Researcher: The target is a bacterial YdhG-like domain-containing protein.

Target sequence: MELNDFVAQWTEDPAQVKDVFVELKALLETMDDTQIQFNARPGITYSMRGMKASETKRPLFVMVDVIDDDPSDRWLSVCFYGDLITDPEELGDIVPGGLLGEDGHCFDVEEPEIKDYVIARVKEARASLG

Starting minibinder: MEDRRERRRKIVKRVQSLADGEDVTKEEVKELIEMIREFLKEAKEDGLKKERRFLIRLLIHVLPVDEDYENDEKLKLLLKHIRRVR

Modeller: All structures and outcomes here are computed, not measured, with each effect judged by comparing predicted interfaces.

Researcher: What does L63F do? The binder's Leu63 sits in a loop, with no lasting target contact.

Modeller: The design is a better predicted binder and becomes the baseline. Phe63 makes no lasting contact either, but the binder gains two hydrogen bonds: Ile60's backbone to target Arg41, and His61 to the backbone of target Gly98. The larger ring may settle the neighbouring residues.

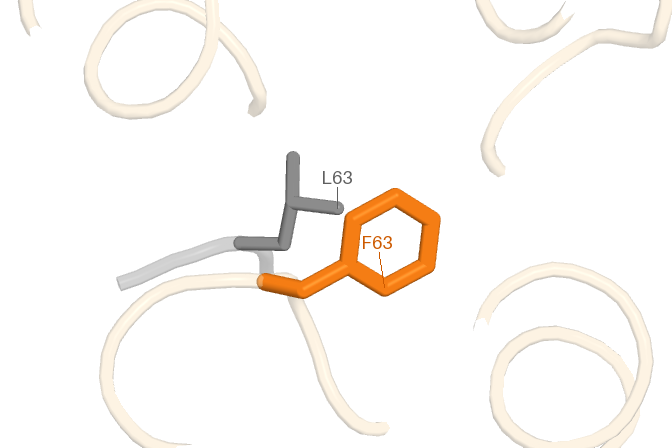
L63F, with no target residue near enough to draw; close-ups show old side chains in gray, new ones in orange and target residues in blue. Each close-up shows one of several predicted models, with close polar atoms joined by dashes; a bond that most other predictions lack is treated as absent in the text.

Researcher: And V12I? Val12, in the binder's first helix, rests against target Pro96.

Modeller: Predicted binding is about the same, so valine stays. Ile12 keeps that contact, and its extra carbon adds no evident benefit.

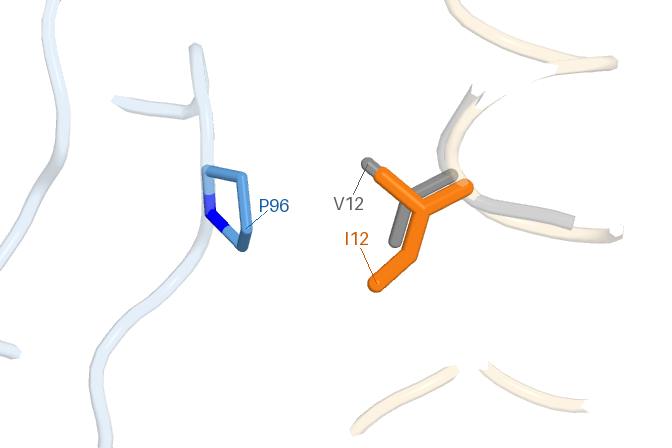
V12I beside target Pro96.

Researcher: What about I60D, in helix 3? Ile60 touches the target's Ile44, Thr45 and Ile67, besides its backbone bond to Arg41.

Modeller: That gives a poorer predicted binder. Asp60 retains only the Thr45 contact. A short, charged side chain probably suits this largely hydrophobic patch badly.

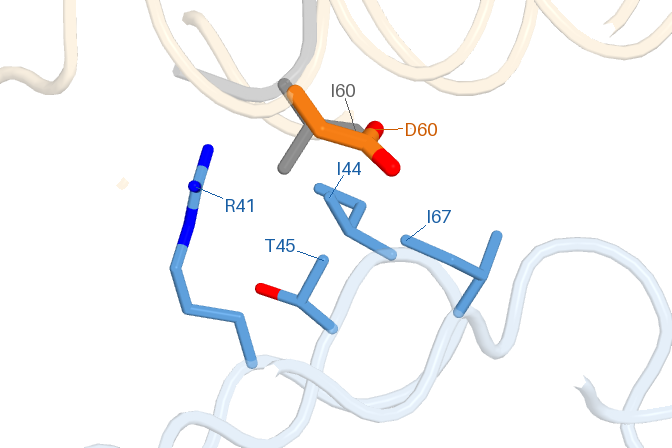
I60D with target Arg41, Ile44, Thr45 and Ile67.

Researcher: R7Q changes a helix 1 arginine with no steady hold on the target.

Modeller: It is a better predicted binder, and Gln7 joins Phe63 in the baseline. Glutamine has no steady hold either, so the contacts don't explain the gain.

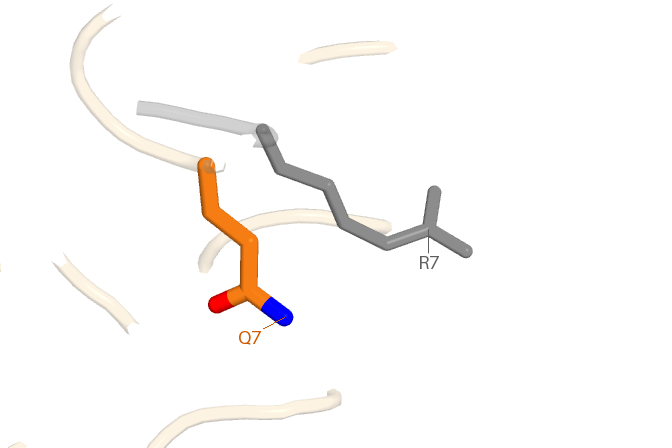
R7Q, with no target residue close enough to show.

Researcher: How does L58I fare? Leu58, in helix 3, lies against target Val95.

Modeller: The result is a poorer predicted binder. Ile58 only grazes Val95, and the binder's Phe54 loses target Pro96. Binder Arg57 also trades its hydrogen bond to target Ser77 for a salt bridge to Asp93. Branching nearer the backbone may shift how the helix sits.

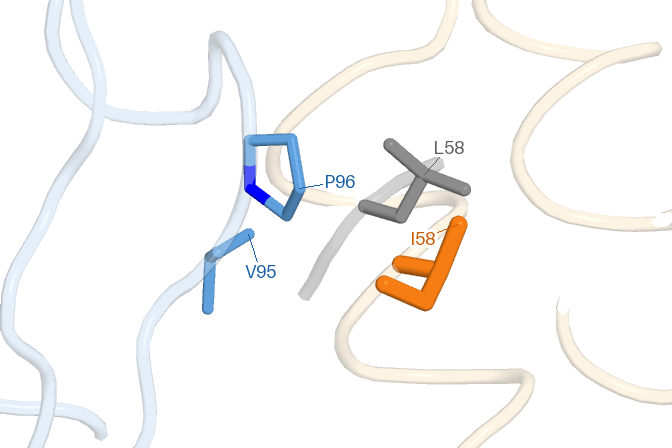
L58I near target Val95 and Pro96.

Researcher: What happens with I56K and L75V together? The binder's Ile56, in helix 3, touches target Trp75, and its Leu75, in helix 4, touches target Ile44.

Modeller: The pair makes a better predicted binder, and both enter the baseline. Lys56 forms a salt bridge with target Asp69, while Val75 still meets Ile44. Binder His61 loses its hydrogen bonds to target Asp65 and Gly98 but gains contact with Met63. The new charge pair plausibly helps, though neither mutation can be credited alone.

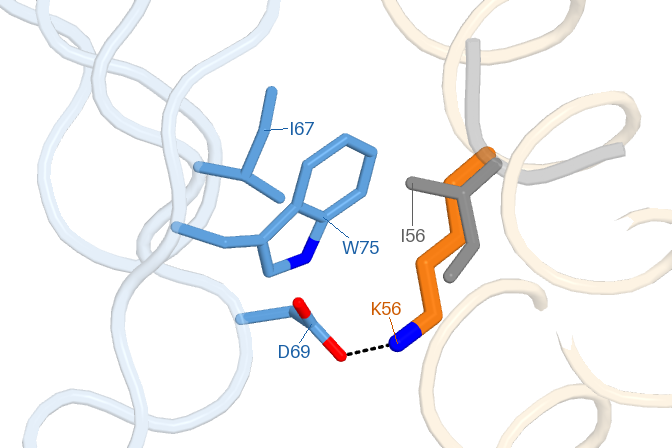
I56K with target Ile67, Asp69 and Trp75.

Researcher: And R53K, in helix 3? Arg53 touches the target's Trp75, Asp108 and Glu110, forming a salt bridge with the last.

Modeller: This is neither a better nor a poorer predicted binder, and arginine stays. Lys53 preserves all those contacts, suggesting that either long, positive side chain serves.

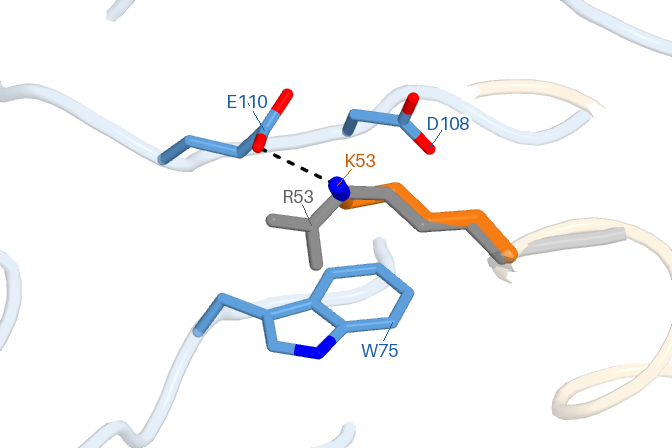
R53K with target Trp75, Asp108 and Glu110.

Researcher: What of F54L with R57H, both in helix 3? Phe54 covers target Val95 and Pro96. Arg57 touches the target's Trp75, Val95 and Cys106, hydrogen-bonds to Ser77 and Phe107's backbone, and forms a salt bridge with Asp108.

Modeller: Together they give a far poorer predicted binder. Leu54 keeps only Val95. His57 touches Trp75, Ser77 and Val95 but loses Cys106, both hydrogen bonds and the salt bridge. Histidine likely lacks the reach and charge for that network, although Leu54 may share the blame.

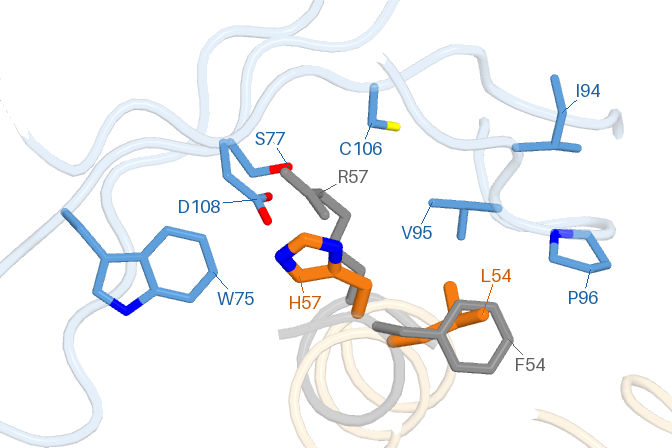
R57H and F54L with target Trp75, Ser77, Val95, Pro96, Cys106 and Asp108.

Researcher: What does V12Q do, given Val12's contact with target Pro96?

Modeller: It yields a poorer predicted binder. Gln12 still touches Pro96, but a longer, polar side chain may match proline's nonpolar ring less well.

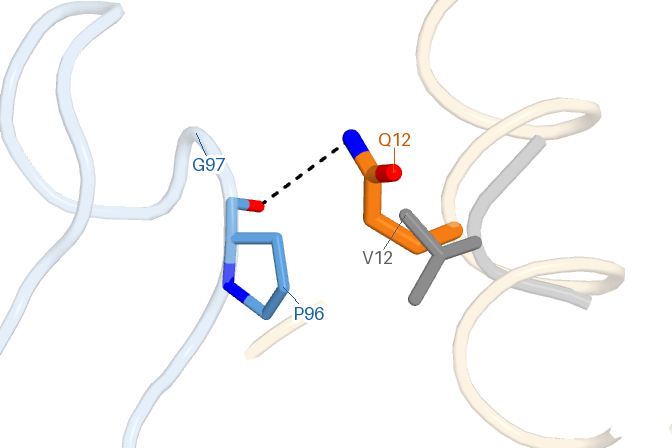
V12Q beside target Pro96 and Gly97.

Researcher: And V12I at that same Pro96 contact, now that the baseline also carries Gln7, Lys56 and Val75?

Modeller: This time the design is a far poorer predicted binder. Ile12 still meets Pro96, while binder His61 gives up target Met63 and bonds to Asp65. These changes hardly explain so large a drop, but the mutation's effect seems to depend on the surrounding sequence.

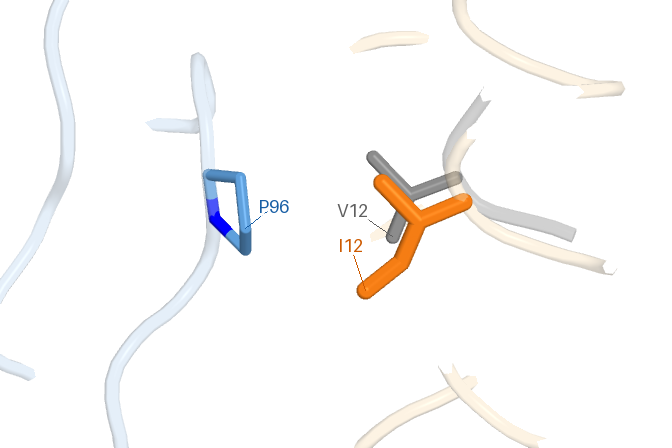
V12I in the updated baseline, beside target Pro96.

Researcher: How about L79T? Leu79, in helix 4, leans on target Asp69.

Modeller: A much poorer predicted binder results. Thr79 still touches Asp69, but binder Arg83 no longer nestles against that residue, and binder His61 leaves target Met63. Threonine is smaller and less favorable in helices, so it may support this edge less well.

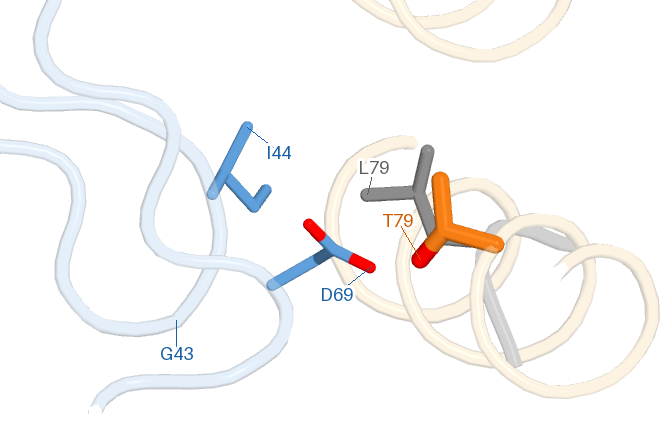
L79T with target Gly43, Ile44 and Asp69.

Researcher: P64S and D66V alter two binder loop residues, neither in steady contact with the target.

Modeller: That design is a far poorer predicted binder. Ser64 just brushes target Arg41 and Leu100, and Val66 makes no lasting contact. The binder's Ile60 loses its backbone bond to Arg41, and its His61 loses Met63. Removing a rigid proline and a charged aspartate may reshape the loop, but their effects can't be separated.

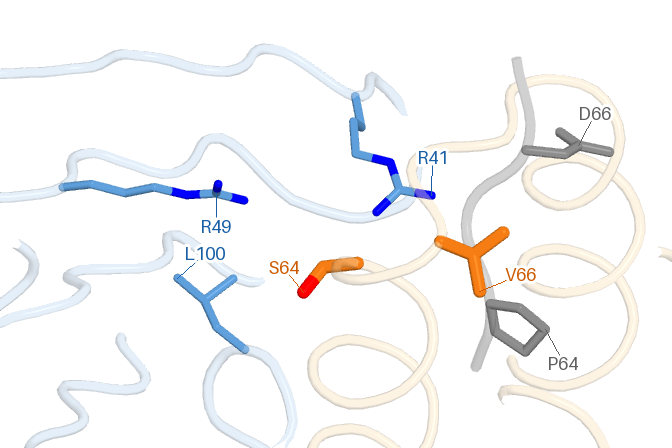
P64S and D66V, with the old binder laid onto the new pose, near target Arg41, Arg49 and Leu100.

Researcher: What about K56A with L79M? Both original residues touch target Asp69, Lys56 through a salt bridge.

Modeller: The combination is a poorer predicted binder. Ala56 loses the bridge and only skims target Trp75, while Met79 keeps its contact with Asp69. The missing charge pair is a plausible cause, though methionine could contribute.

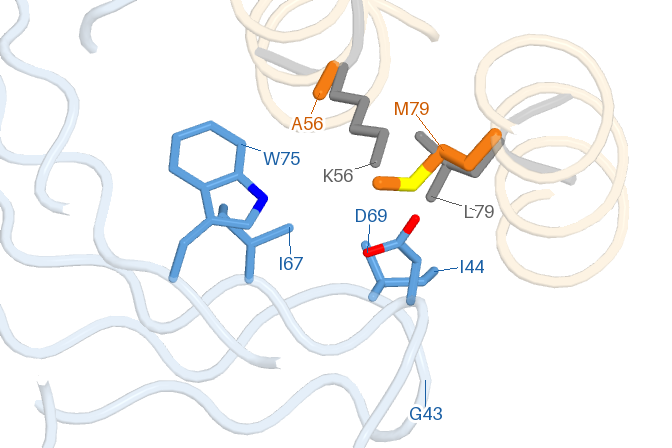
L79M and K56A with target Ile44, Ile67, Asp69 and Trp75.

Researcher: And F54Y, which adds a hydroxyl to the ring covering target Val95 and Pro96?

Modeller: Predicted binding is essentially unchanged, so phenylalanine stays. Tyr54 instead touches target Asp93 and hydrogen-bonds to Ile94's backbone. The binder's Arg8, Lys49 and Arg53 lose their salt bridges, so gains and losses may cancel.

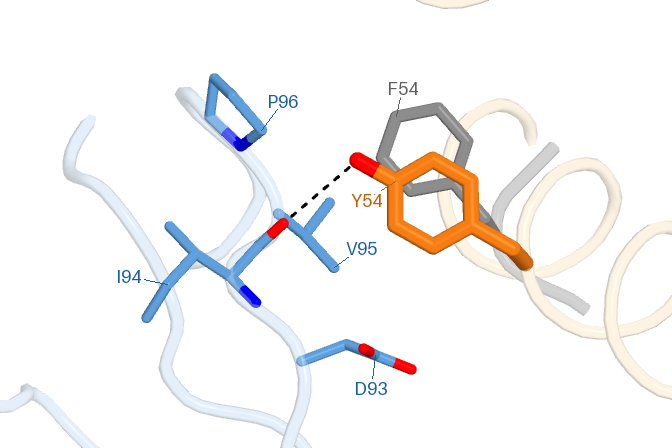
F54Y with target Asp93, Ile94, Val95 and Pro96.

Researcher: What does R8N do? Arg8, in helix 1, forms a salt bridge with target Asp93.

Modeller: It makes a far poorer predicted binder. Asn8, short and neutral, has no steady target contact, and binder His61 and Arg83 also lose contacts. The missing bridge probably matters, but F54Y loses it at no net cost, so it may not be the whole reason.

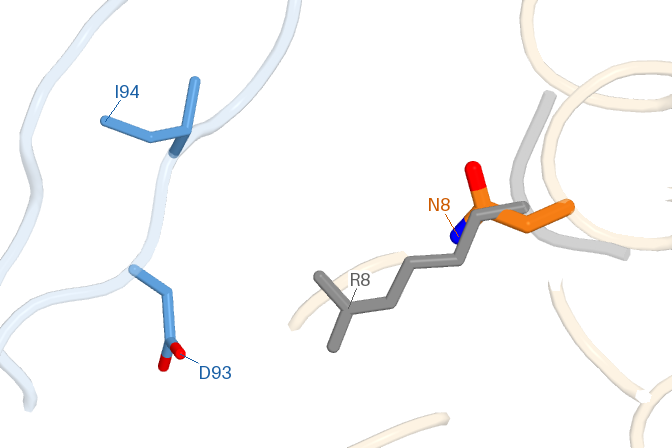
R8N near target Asp93 and Ile94.

Researcher: And Q16D? Gln16, also in helix 1, lightly touches target Pro96 and Gly97.

Modeller: It is a comparable predicted binder, and glutamine stays. Asp16 makes no steady contact, suggesting that the light touch contributes little.

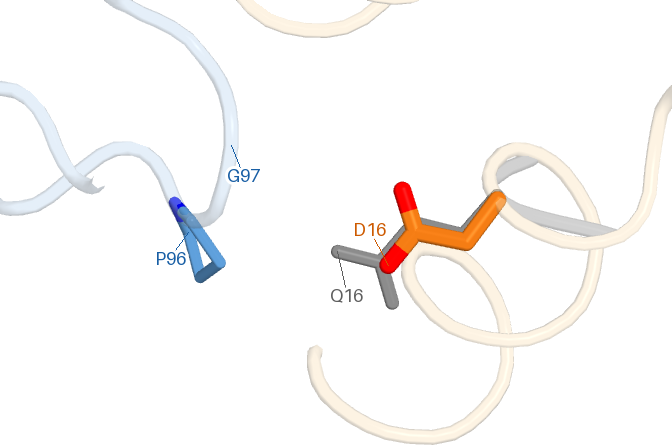
Q16D near target Pro96 and Gly97.

Researcher: Which design is best overall?

Modeller: The baseline carrying R7Q, I56K, L63F and L75V. It is a far better predicted binder than the start, with a confidently modelled interface.

Final sequence: MEDRREQRRKIVKRVQSLADGEDVTKEEVKELIEMIREFLKEAKEDGLKKERRFLKRLLIHVFPVDEDYENDEKVKLLLKHIRRVR

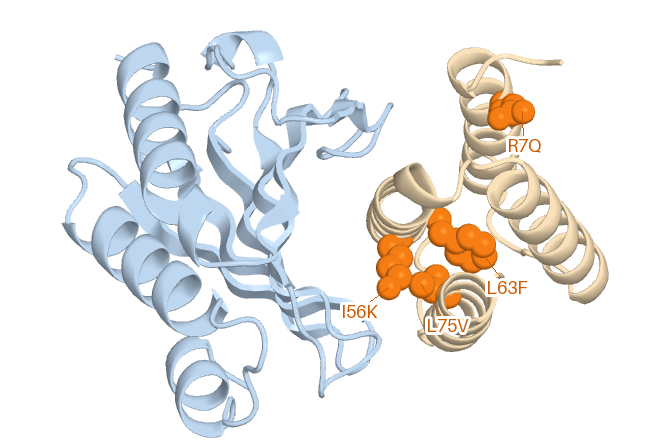
The final complex, with the target pale blue, the binder pale orange and side chains that differ from the start as orange spheres.

Researcher: What does this target want from a binder?

Modeller: The predictions favor long, positive side chains facing its acidic residues: binder Arg8 at Asp93, Lys56 and Arg83 at Asp69, Arg57 at Asp108, and arginine or lysine at position 53 by Glu110.

They also favor well-fitted nonpolar groups: binder Ile60 on the target's Ile44, Thr45 and Ile67, Leu58 near Val95, compact Val12 at Pro96, and Leu79 beside Asp69. Either phenylalanine or tyrosine serves at binder position 54. Away from direct contact, they prefer Gln7 and Phe63, and the loop with Pro64 and Asp66 intact.

In the binder, they argue against a negative charge at 60, larger residues at 12, isoleucine at 58, threonine at 79 and asparagine at 8. Shortening 56 or 57 also looks unfavorable, though that evidence comes only from paired mutations.